Researcher: The target is a DUF1330 domain-containing protein from Alphaproteobacteria, possibly just one domain of it, and the binder is an antibody Fv.

Target: MVVYVVGQARVNEADGFKKYSETVAGLAEKFGGKLIAAGSSEKKVVIEGEQFADGKVVIFQYPSMEAYQEYVASAKYQEGKAHRINSGSLDVCVIPSVD

Starting design: VH: QVQLVQSGPEVKKPGTSMKISCKASGFNFTTAIIQWVRQARGQRLEWIGWIFPIAGKTNYAQKFQERVTITRDMSTSTAYMELSSLRSEDTAVYYCAAQPNSNSMEEYWGQGTLVTVSS VL: DIQMTQSPSSLSASVGDRVTITCRASQSVSGVLNWYQQKPGRAPKLLIYAVKYLQSGVPSRFSGSGSGTDFTLTISSLQPEDFATYYCQQSYDLPPTFGQGTKLEIK

The predicted pose of the binder on its target:
């Protein structure tokens, strides 16, 4: 079952998140992940509420929850994650396709 | 608080099987990765395999591929590891460990289960 | 499988000493090298992940460095609770593999 991965990143220290981004660049595709939408804090439009006020939001599609879990468990993702841990936060949820 | 509680020690004869449980609490079991590692007395740690609970997908070290089965029960948040065709060199402490899906590099270990294989 | 070799196999030291333990991988493990501490009868405890980052709650006297195939764990001023066995581990490639360990004993 296809899933959608919604992430919101909040950056406190740019260098760590830059290293994370560089480390994981192109990695999602190796697990069937596909970028569907992206909104930097400057480009996204917040209509209502405060939860999205200060983050960058991305939406990826994966062919399954298993595929996403293999991506997160991969050595390269874990290396990237280590770079960002003290440089901000990443909130992630995974939701099923309605189809 | 995160806890991984393993089943108690076992004494087994060569040629038999053993199955260890690892009950998880304090984190989302379905989105974690549960792995199994063993250590014989005075020896290095040896990775056995892991399971992704939601899909039940496993990966095993080649050394154990023919003899190990890792499973889980989603309703009880429990992982299991079964090793068949036991030999004396399988005598070791067996650990489960978990990596919860979080904004941290947290890694939690069970207390270990001693399995002794002797005639 | 990626072989991990630690040096020394054992080490005697006094409280307050600076201690260095090395780890060599049989091939590059990129930045995916961890250090574990294990006391007798206890499960291993992750100290350092991805070469140099301290796990939460680990004292700052522990540090890690290295790249490629050669890595170092340093304890800047040894404390009584630091006497244990230390393992490096690569998680770059499956299966994850551990070094043979370095036993740190009180002199």
């Amino acid at each position: 079952m296809v899933v959608y991965v919604v992430g919101q990143a909040r950056v406190n220290e740019a260098d760590g998140f830059k290293k994370y981004s560089e480390t994981v660049a192109g990695l999602a595709e190796k697990f069937g992940g596909k970028l569907i939408a992206a909104g930097s804090s400057e480009k996204k439009v917040v209509i209502e509420g405060e939860q999205f006020a200060d983050g960058k939001v991305v939406i990826f599609q994966y062919p399954s929850m298993e595929a996403y879990q293999e991506y997160v468990a991969s050595a390269k993702y874990q290396e990237g994650k280590a770079h960002r841990i003290n440089s901000g936060s990443l909130d992630v949820c995974v939701i099923p396709s309605v189809d | 608080q995160v806890q991984l509680v393993q089943s108690g020690p076992e004494v087994k004869k060569p040629g038999t099987s053993m199955k260890i449980s690892c009950k998880a609490s304090g984190f989302n079991f379905t989105t974690a990765i549960i792995q199994w590692v063993r250590q014989a007395r005075g020896q290095r740690l040896e990775w056995i395999g892991w399971i992704f609970p939601i899909a039940g997908k496993t990966n095993y070290a080649q050394k154990f591929q023919e003899r190990v089965t890792i499973t889980r029960d989603m309703s009880t948040s429990t992982a299991y590891m079964e090793l068949s065709s036991l030999r004396s060199e399988d005598t070791a402490v067996y650990y489960c460990a978990a990596q919860p899906n979080s904004n941290s590099m947290e890694e939690y270990w069970g207390q270990g289960t001693l399995v002794t294989v002797s005639s | 499988d990626i072989q991990m070799t630690q040096s020394p196999s054992s080490l005697s030291a006094s409280v307050g000493d600076r201690v260095t333990i090395t780890c060599r991988a049989s091939q590059s493990v990129s930045g995916v090298l961890n250090w574990y501490q294990q006391k007798p009868g206890r499960a291993p405890k992750l100290l350092i992940y991805a070469v140099k980052y301290l796990q939460s709650g680990v004292p700052s006297r522990f540090s890690g460095s290295g790249s490629g195939t050669d890595f170092t764990l340093t304890i800047s001023s040894l404390q009584p609770e630091d006497f244990a066995t230390y393992y490096c581990q690569q998680s770059y490639d499956l299966p994850p593999t551990f070094g043979q360990g370095t036993k740190l004993e009180i002199k």

How does it sit?

Modeller: Mostly against a helical stretch of the target. All structures and outcomes here come from computation, not from measured binding. Binder residues carry HC or LC for heavy or light chain, target residues have no prefix, and numbering is sequential along each chain.

HC Phe52 lies across Gln69, Glu70 and Ala73. In CDR-H3, the backbones of HC Ser102 and HC Ser104 hydrogen-bond to Lys81, HC Asn103 reaches Arg84 and Leu90, and HC Met105 rests on Lys81 and Ile85. The light chain meets Ala75, Glu79, Ala82 and His83. This is our baseline until a design beats it.

Researcher: If we swap HC Asn103 to Leu and LC Tyr53 to His, do we lose affinity?

Modeller: Yes, predicted affinity falls. HC Asn103 hydrogen-bonds to Arg84 and the Leu90 backbone, which a leucine side chain cannot do. LC Tyr53 lies against Ala82 and bonds to His83. The variant has no reliable pose, and neither swap can be blamed alone.

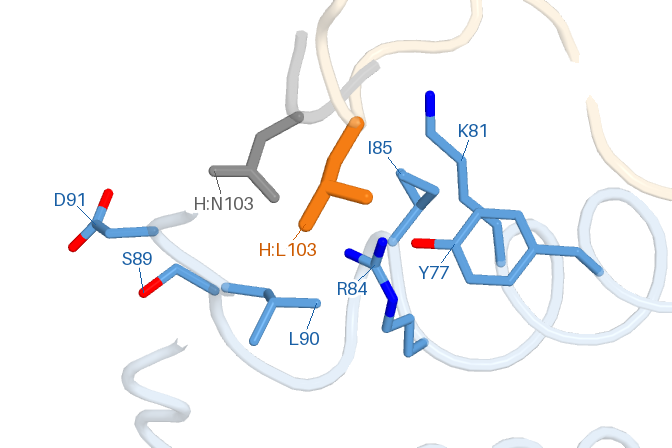
HC Asn103 to Leu, overlaid on the earlier pose near Arg84 and Leu90, with the old side chain gray, the new one orange and target residues blue. Dashes in these pictures mark polar contacts in a single prediction; only those that persist from model to model count as bonds in the text.

Researcher: With HC Met105 to Phe, would the binder hold on more firmly?

Modeller: No, less firmly in the prediction. Methionine fits against Lys81 and Ile85. Phenylalanine is also hydrophobic, but its rigid ring may adapt less well than a flexible chain. With no dependable pose, that remains an inference.

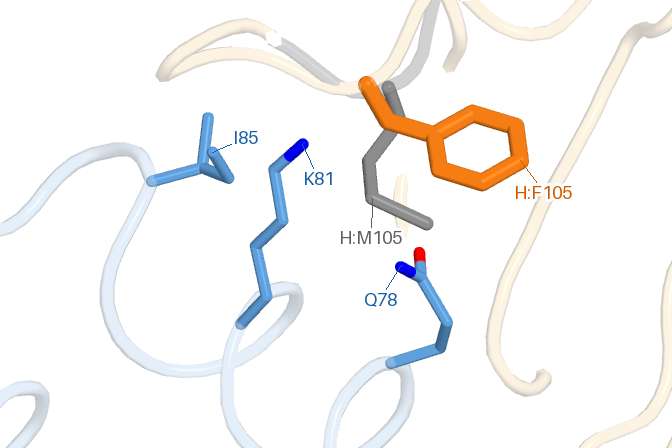
HC Met105 to Phe, overlaid on the earlier pose beside Gln78, Lys81 and Ile85.

Researcher: Is HC Ser102 to Tyr likely to gain or lose affinity?

Modeller: It is predicted to lose. Serine bonds to Lys81 through its backbone, which tyrosine could also do. The larger side chain may disturb the loop, though the placement is too uncertain to tell.

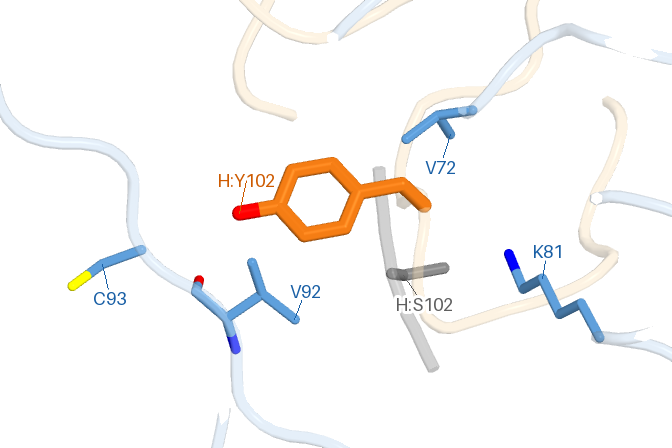
HC Ser102 to Tyr, overlaid on the earlier pose near Val72 and Lys81.

Researcher: What do HC Ala55 to Lys and HC Asn103 to Ile do to complex formation?

Modeller: They are predicted to disfavour it. HC Ala55 touches Glu66, where lysine might offer a charge pair, but no convincing pose emerges to show one. Isoleucine, like leucine, lacks the amide suited to Arg84 and Leu90, a possible cost.

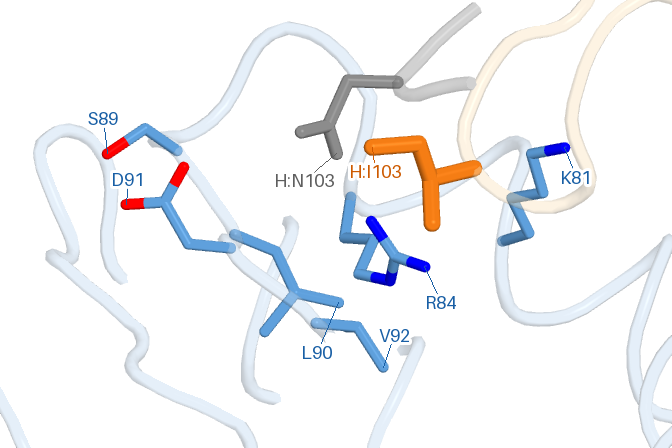
HC Asn103 to Ile, with Arg84, Ser89 and Leu90.

Researcher: After LC Gly31 to Asp and LC Val32 to Lys, does the binder attach better?

Modeller: No, it is modelled to attach less well. LC Gly31 only grazes Glu79, and aspartate could put like charges together. Lysine replaces a small nonpolar contact on Ala75 with a long, charged chain. Either could hurt, and the pose is unresolved.

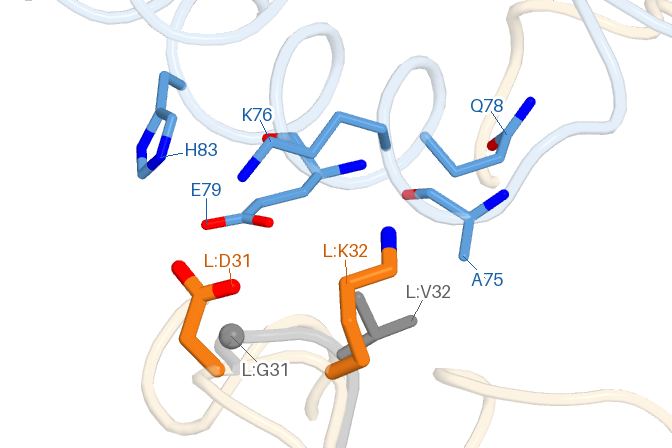
LC Gly31 to Asp and LC Val32 to Lys, overlaid on the earlier pose near Ala75 and Glu79.

Researcher: If we make HC Ala32 to Leu and LC Tyr53 to Gln, does affinity drop?

Modeller: Yes, it is predicted to drop. HC Ala32 hardly reaches Gln69, so leucine adds bulk at the margin, while glutamine gives up the ring lying on Ala82 and His83. No trustworthy pose shows which matters.

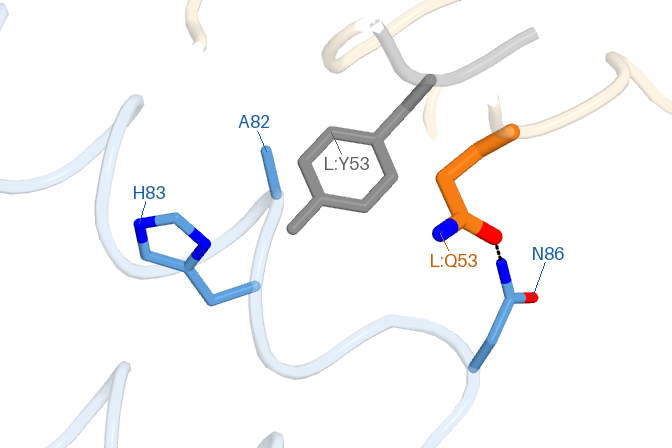
LC Tyr53 to Gln, with Ala82, His83 and Asn86.

Researcher: Would LC Tyr53 to Thr with LC Ser91 to Ile give a firmer hold?

Modeller: No, the computed hold is weaker. Threonine may be too short to cover Ala82 and His83 as tyrosine does. Isoleucine enlarges a residue that just brushes Ala75. The design cannot be placed reliably, so the cause stays open.

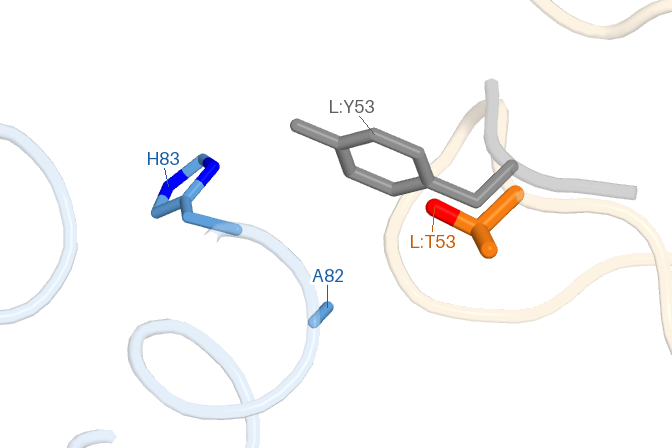
LC Tyr53 to Thr, overlaid on the earlier pose beside Ala82 and His83.

Researcher: How do you assess LC Gly31 to Ile, a gain or a loss?

Modeller: A predicted gain in affinity, and it becomes the baseline. Where glycine skims Glu79, isoleucine settles on Ala82 and His83, probably helping by burying nonpolar surface. The neighbours shift too: LC Val32 moves from Ala75 to Glu79, LC Tyr49 moves from Ala82 to Ile85, and HC Met105 picks up Ala82 while LC Tyr53 leaves it.

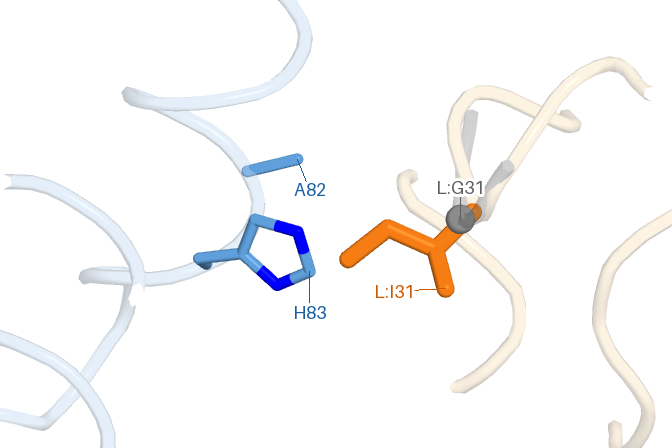
LC Gly31 to Ile beside Ala82 and His83, with the old binder overlaid on the new pose.

Researcher: On that baseline, predict the effect of HC Ser102 to Thr with HC Met105 to Phe.

Modeller: Complex formation is predicted to be strongly disfavoured, and no credible pose remains. Threonine adds a branch beside the backbone bond to Lys81. Phenylalanine stiffens the side chain now spanning Lys81, Ala82 and Ile85. Both could strain CDR-H3.

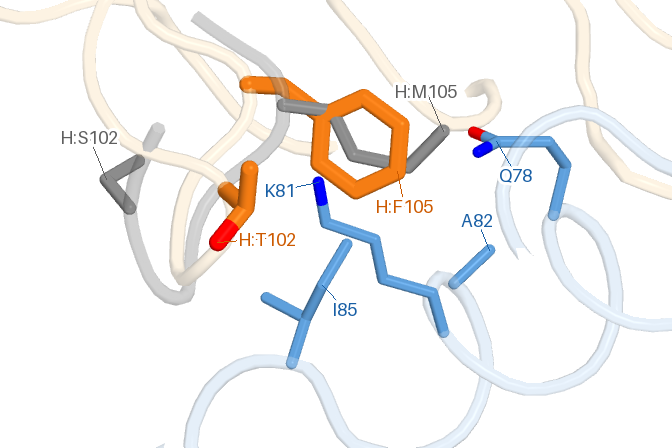
HC Ser102 to Thr and HC Met105 to Phe, with Lys81, Ala82 and Ile85.

Researcher: Can you say whether HC Asn103 to Glu with LC Tyr92 to Phe improves attachment?

Modeller: No, predicted attachment is far poorer. Glutamate might seem a match for Arg84, but it is longer than asparagine and cannot donate a side-chain hydrogen bond, which may matter at the Leu90 backbone. LC Tyr92, against Glu79, loses its hydroxyl. Without a settled pose, I cannot separate these effects.

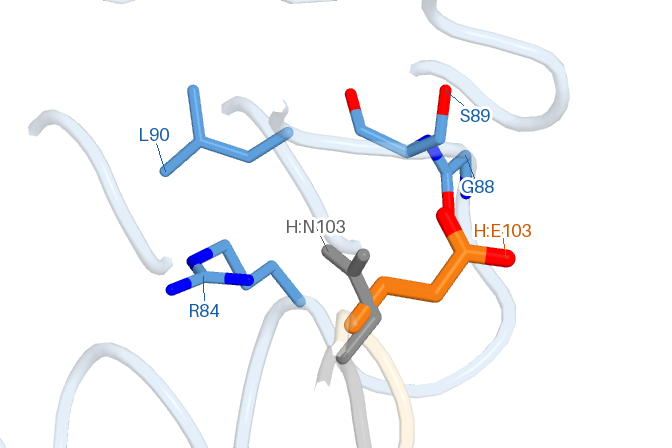
HC Asn103 to Glu, with Arg84, Ser89 and Leu90.

Researcher: If we swap HC Phe52 to Ala and HC Ser102 to Asp, do we lose affinity?

Modeller: Yes, predicted affinity falls sharply. Alanine removes the ring covering Gln69 and Ala73. Aspartate brings a negative charge near Lys81, but the existing bond there uses the backbone, and no clear pose supports a new salt bridge.

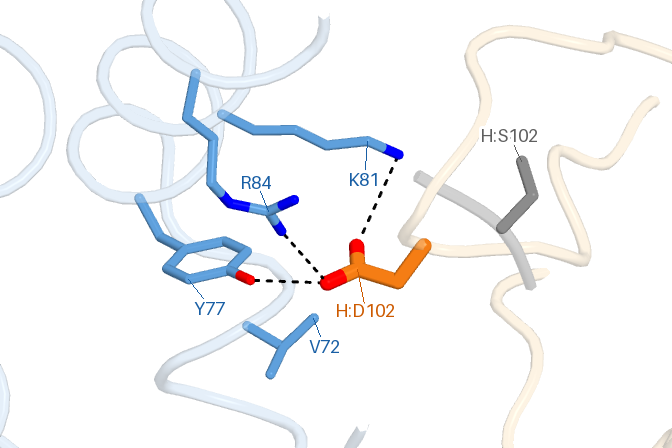
HC Ser102 to Asp, with Tyr77, Lys81 and Arg84.

Researcher: Would LC Tyr49 to Asn make the binder hold more firmly?

Modeller: No, far less firmly, by prediction. This framework tyrosine leans on Ile85, and small, polar asparagine probably cannot replace that hydrophobic cover. The pose becomes uncertain, but this lone swap shows that a framework position can matter greatly.

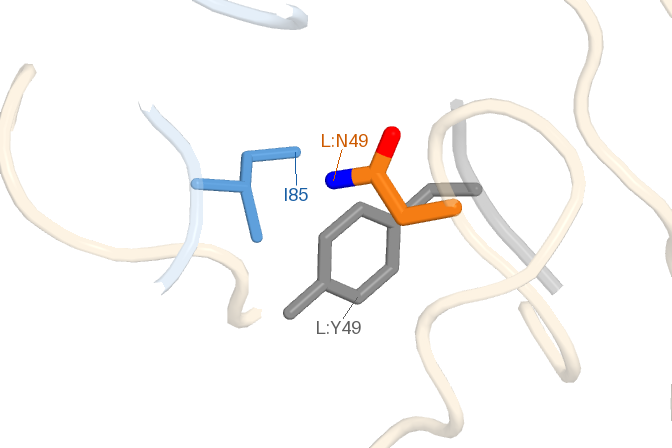
LC Tyr49 to Asn, beside Ile85.

Researcher: Is HC Lys57 to Leu with LC Tyr53 to His likely to gain or lose affinity?

Modeller: It is predicted to gain, so both swaps enter the baseline. Leucine gives up lysine's salt bridge with Glu70 but lies against both Gln69 and Glu70. Exposed salt bridges often contribute little, so packing may be a fair trade.

By now LC Tyr53 sits on Ile85 and Asn86, bonding to the Ile85 backbone. Histidine keeps the Ile85 packing and bonds to Asn86 instead. It also appears in the first, losing design, with a different partner and baseline, so its own contribution is unknown.

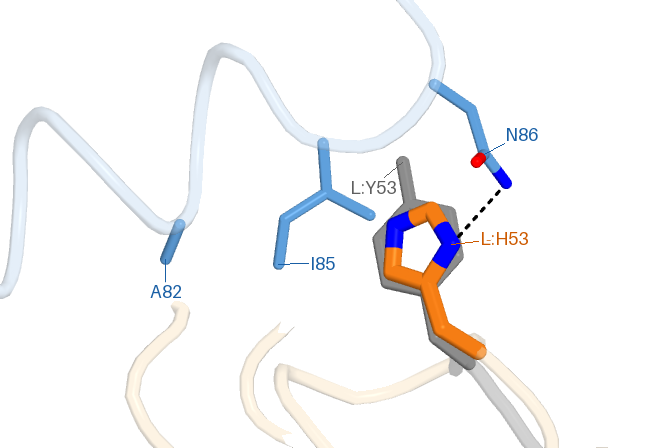
LC Tyr53 to His, with Ala82, Ile85 and Asn86.

Researcher: What is the outlook for the complex with HC Ser102 to Tyr and HC Met105 to Phe?

Modeller: Its formation is predicted to be disfavoured. Tyrosine keeps the backbone bond to Lys81 and adds Tyr68 and Val72, while phenylalanine touches the same residues as methionine. HC Asn103 loses Ser89, hinting at a shifted loop, but the contacts do not really explain the loss.

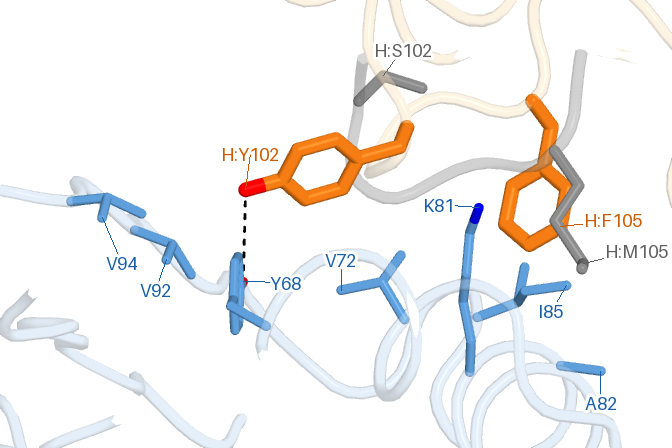
HC Ser102 to Tyr and HC Met105 to Phe, with Tyr68, Val72, Lys81 and Ile85.

Researcher: After HC Leu57 to Met and LC Val32 to Leu, does the binder attach better?

Modeller: Yes, it is modelled to attach better, and both are carried forward. Methionine keeps the contacts with Gln69 and Glu70. The longer LC Leu32 reaches Gln78 as well as Glu79, although LC Ala50 loses Ala82. The extra reach may help, but the swaps come as a pair.

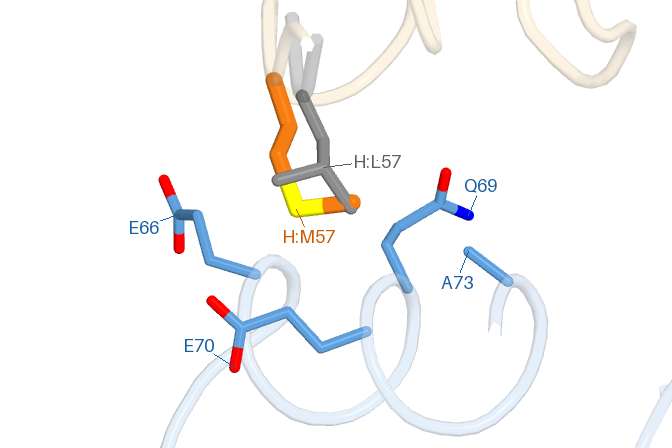
HC Leu57 to Met, with Glu66, Gln69, Glu70 and Ala73.

Researcher: If we make HC Ser102 to Tyr and HC Met105 to Phe on this baseline, do we lose affinity?

Modeller: Yes, predicted affinity falls again. Tyrosine spreads over Met65, Tyr68, Gln69 and Val72, bonds to Gln69 and retains the Lys81 bond. However, phenylalanine misses Gln78, which methionine now reaches, and HC Asn103 again loses Ser89. Touching more of the target need not mean a better fit.

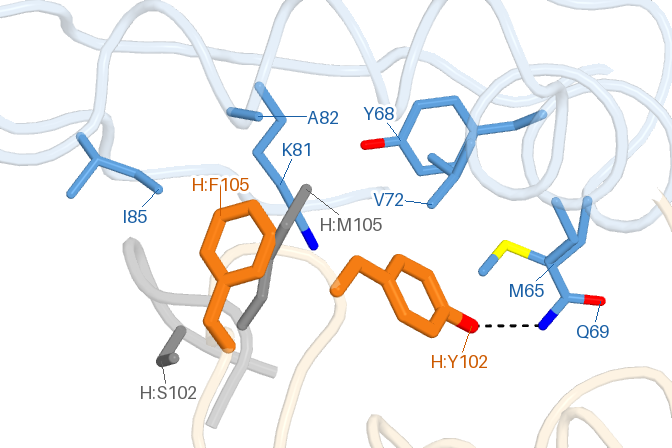
HC Ser102 to Tyr and HC Met105 to Phe, with Met65, Tyr68, Gln69 and Lys81.

Researcher: With HC Met105 to Phe and LC Leu32 back to Val, would the hold be firmer?

Modeller: No, it is predicted to be much weaker. Valine keeps Glu79 but loses Gln78. Phenylalanine matches methionine's contacts with Gln78, Lys81, Ala82 and Ile85, so contacts alone hardly account for so large a drop. Still, every design carrying that ring loses, which suggests its shape suits the site poorly.

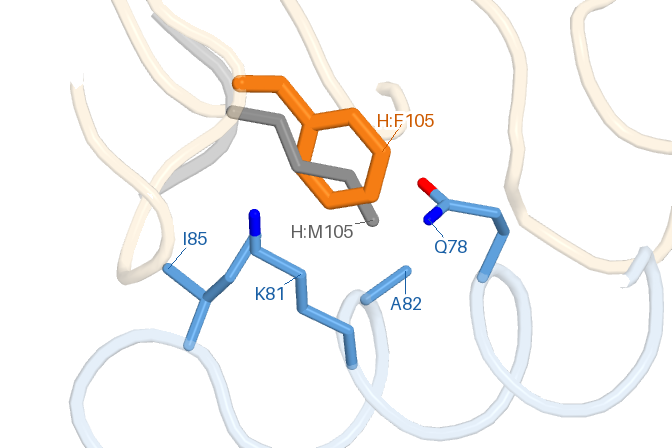
HC Met105 to Phe, with Gln78, Lys81, Ala82 and Ile85.

Researcher: Which design is best overall?

Modeller: The one that differs from the start by HC Lys57 to Met, LC Gly31 to Ile, LC Val32 to Leu and LC Tyr53 to His. It is predicted to be far better than the start, with moderate confidence in its interface.

Final design: VH: QVQLVQSGPEVKKPGTSMKISCKASGFNFTTAIIQWVRQARGQRLEWIGWIFPIAGMTNYAQKFQERVTITRDMSTSTAYMELSSLRSEDTAVYYCAAQPNSNSMEEYWGQGTLVTVSS VL: DIQMTQSPSSLSASVGDRVTITCRASQSVSILLNWYQQKPGRAPKLLIYAVKHLQSGVPSRFSGSGSGTDFTLTISSLQPEDFATYYCQQSYDLPPTFGQGTKLEIK

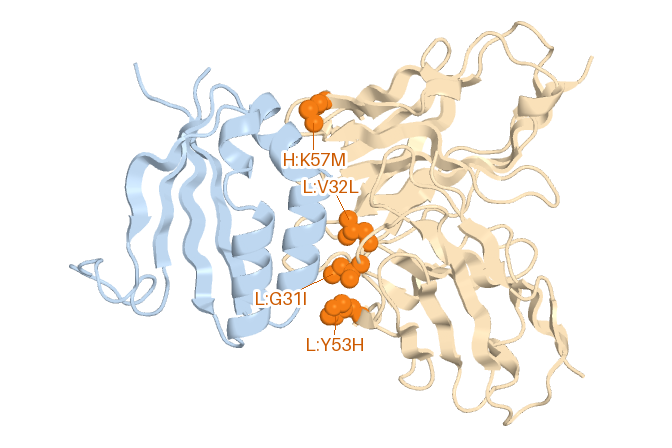
The whole final complex, with the target pale blue, the binder pale orange and the changed side chains as orange spheres.

Researcher: So what does this target want from a binder?

Modeller: The predictions favour keeping CDR-H3 intact: small HC Ser102 and HC Ser104 with their backbones on Lys81, the amide of HC Asn103 at Arg84 and Leu90, and flexible HC Met105 across Gln78, Lys81, Ala82 and Ile85.

Around that, they favour mostly hydrophobic cover: LC Ile31 on Ala82 and His83, LC Leu32 on Gln78 and Glu79, the rings of LC Tyr49 and LC His53 on Ile85, HC Phe52 on Gln69 and Ala73, and HC Met57 on Gln69 and Glu70. Of the gains, only LC Ile31 is isolated by a single swap.

They argue against aromatics at HC 102 or HC 105 and a small polar residue at LC 49. Less certainly, since the evidence comes from paired swaps, they also discourage replacing HC Asn103, shrinking HC Phe52, or adding charges merely because an opposite charge lies nearby.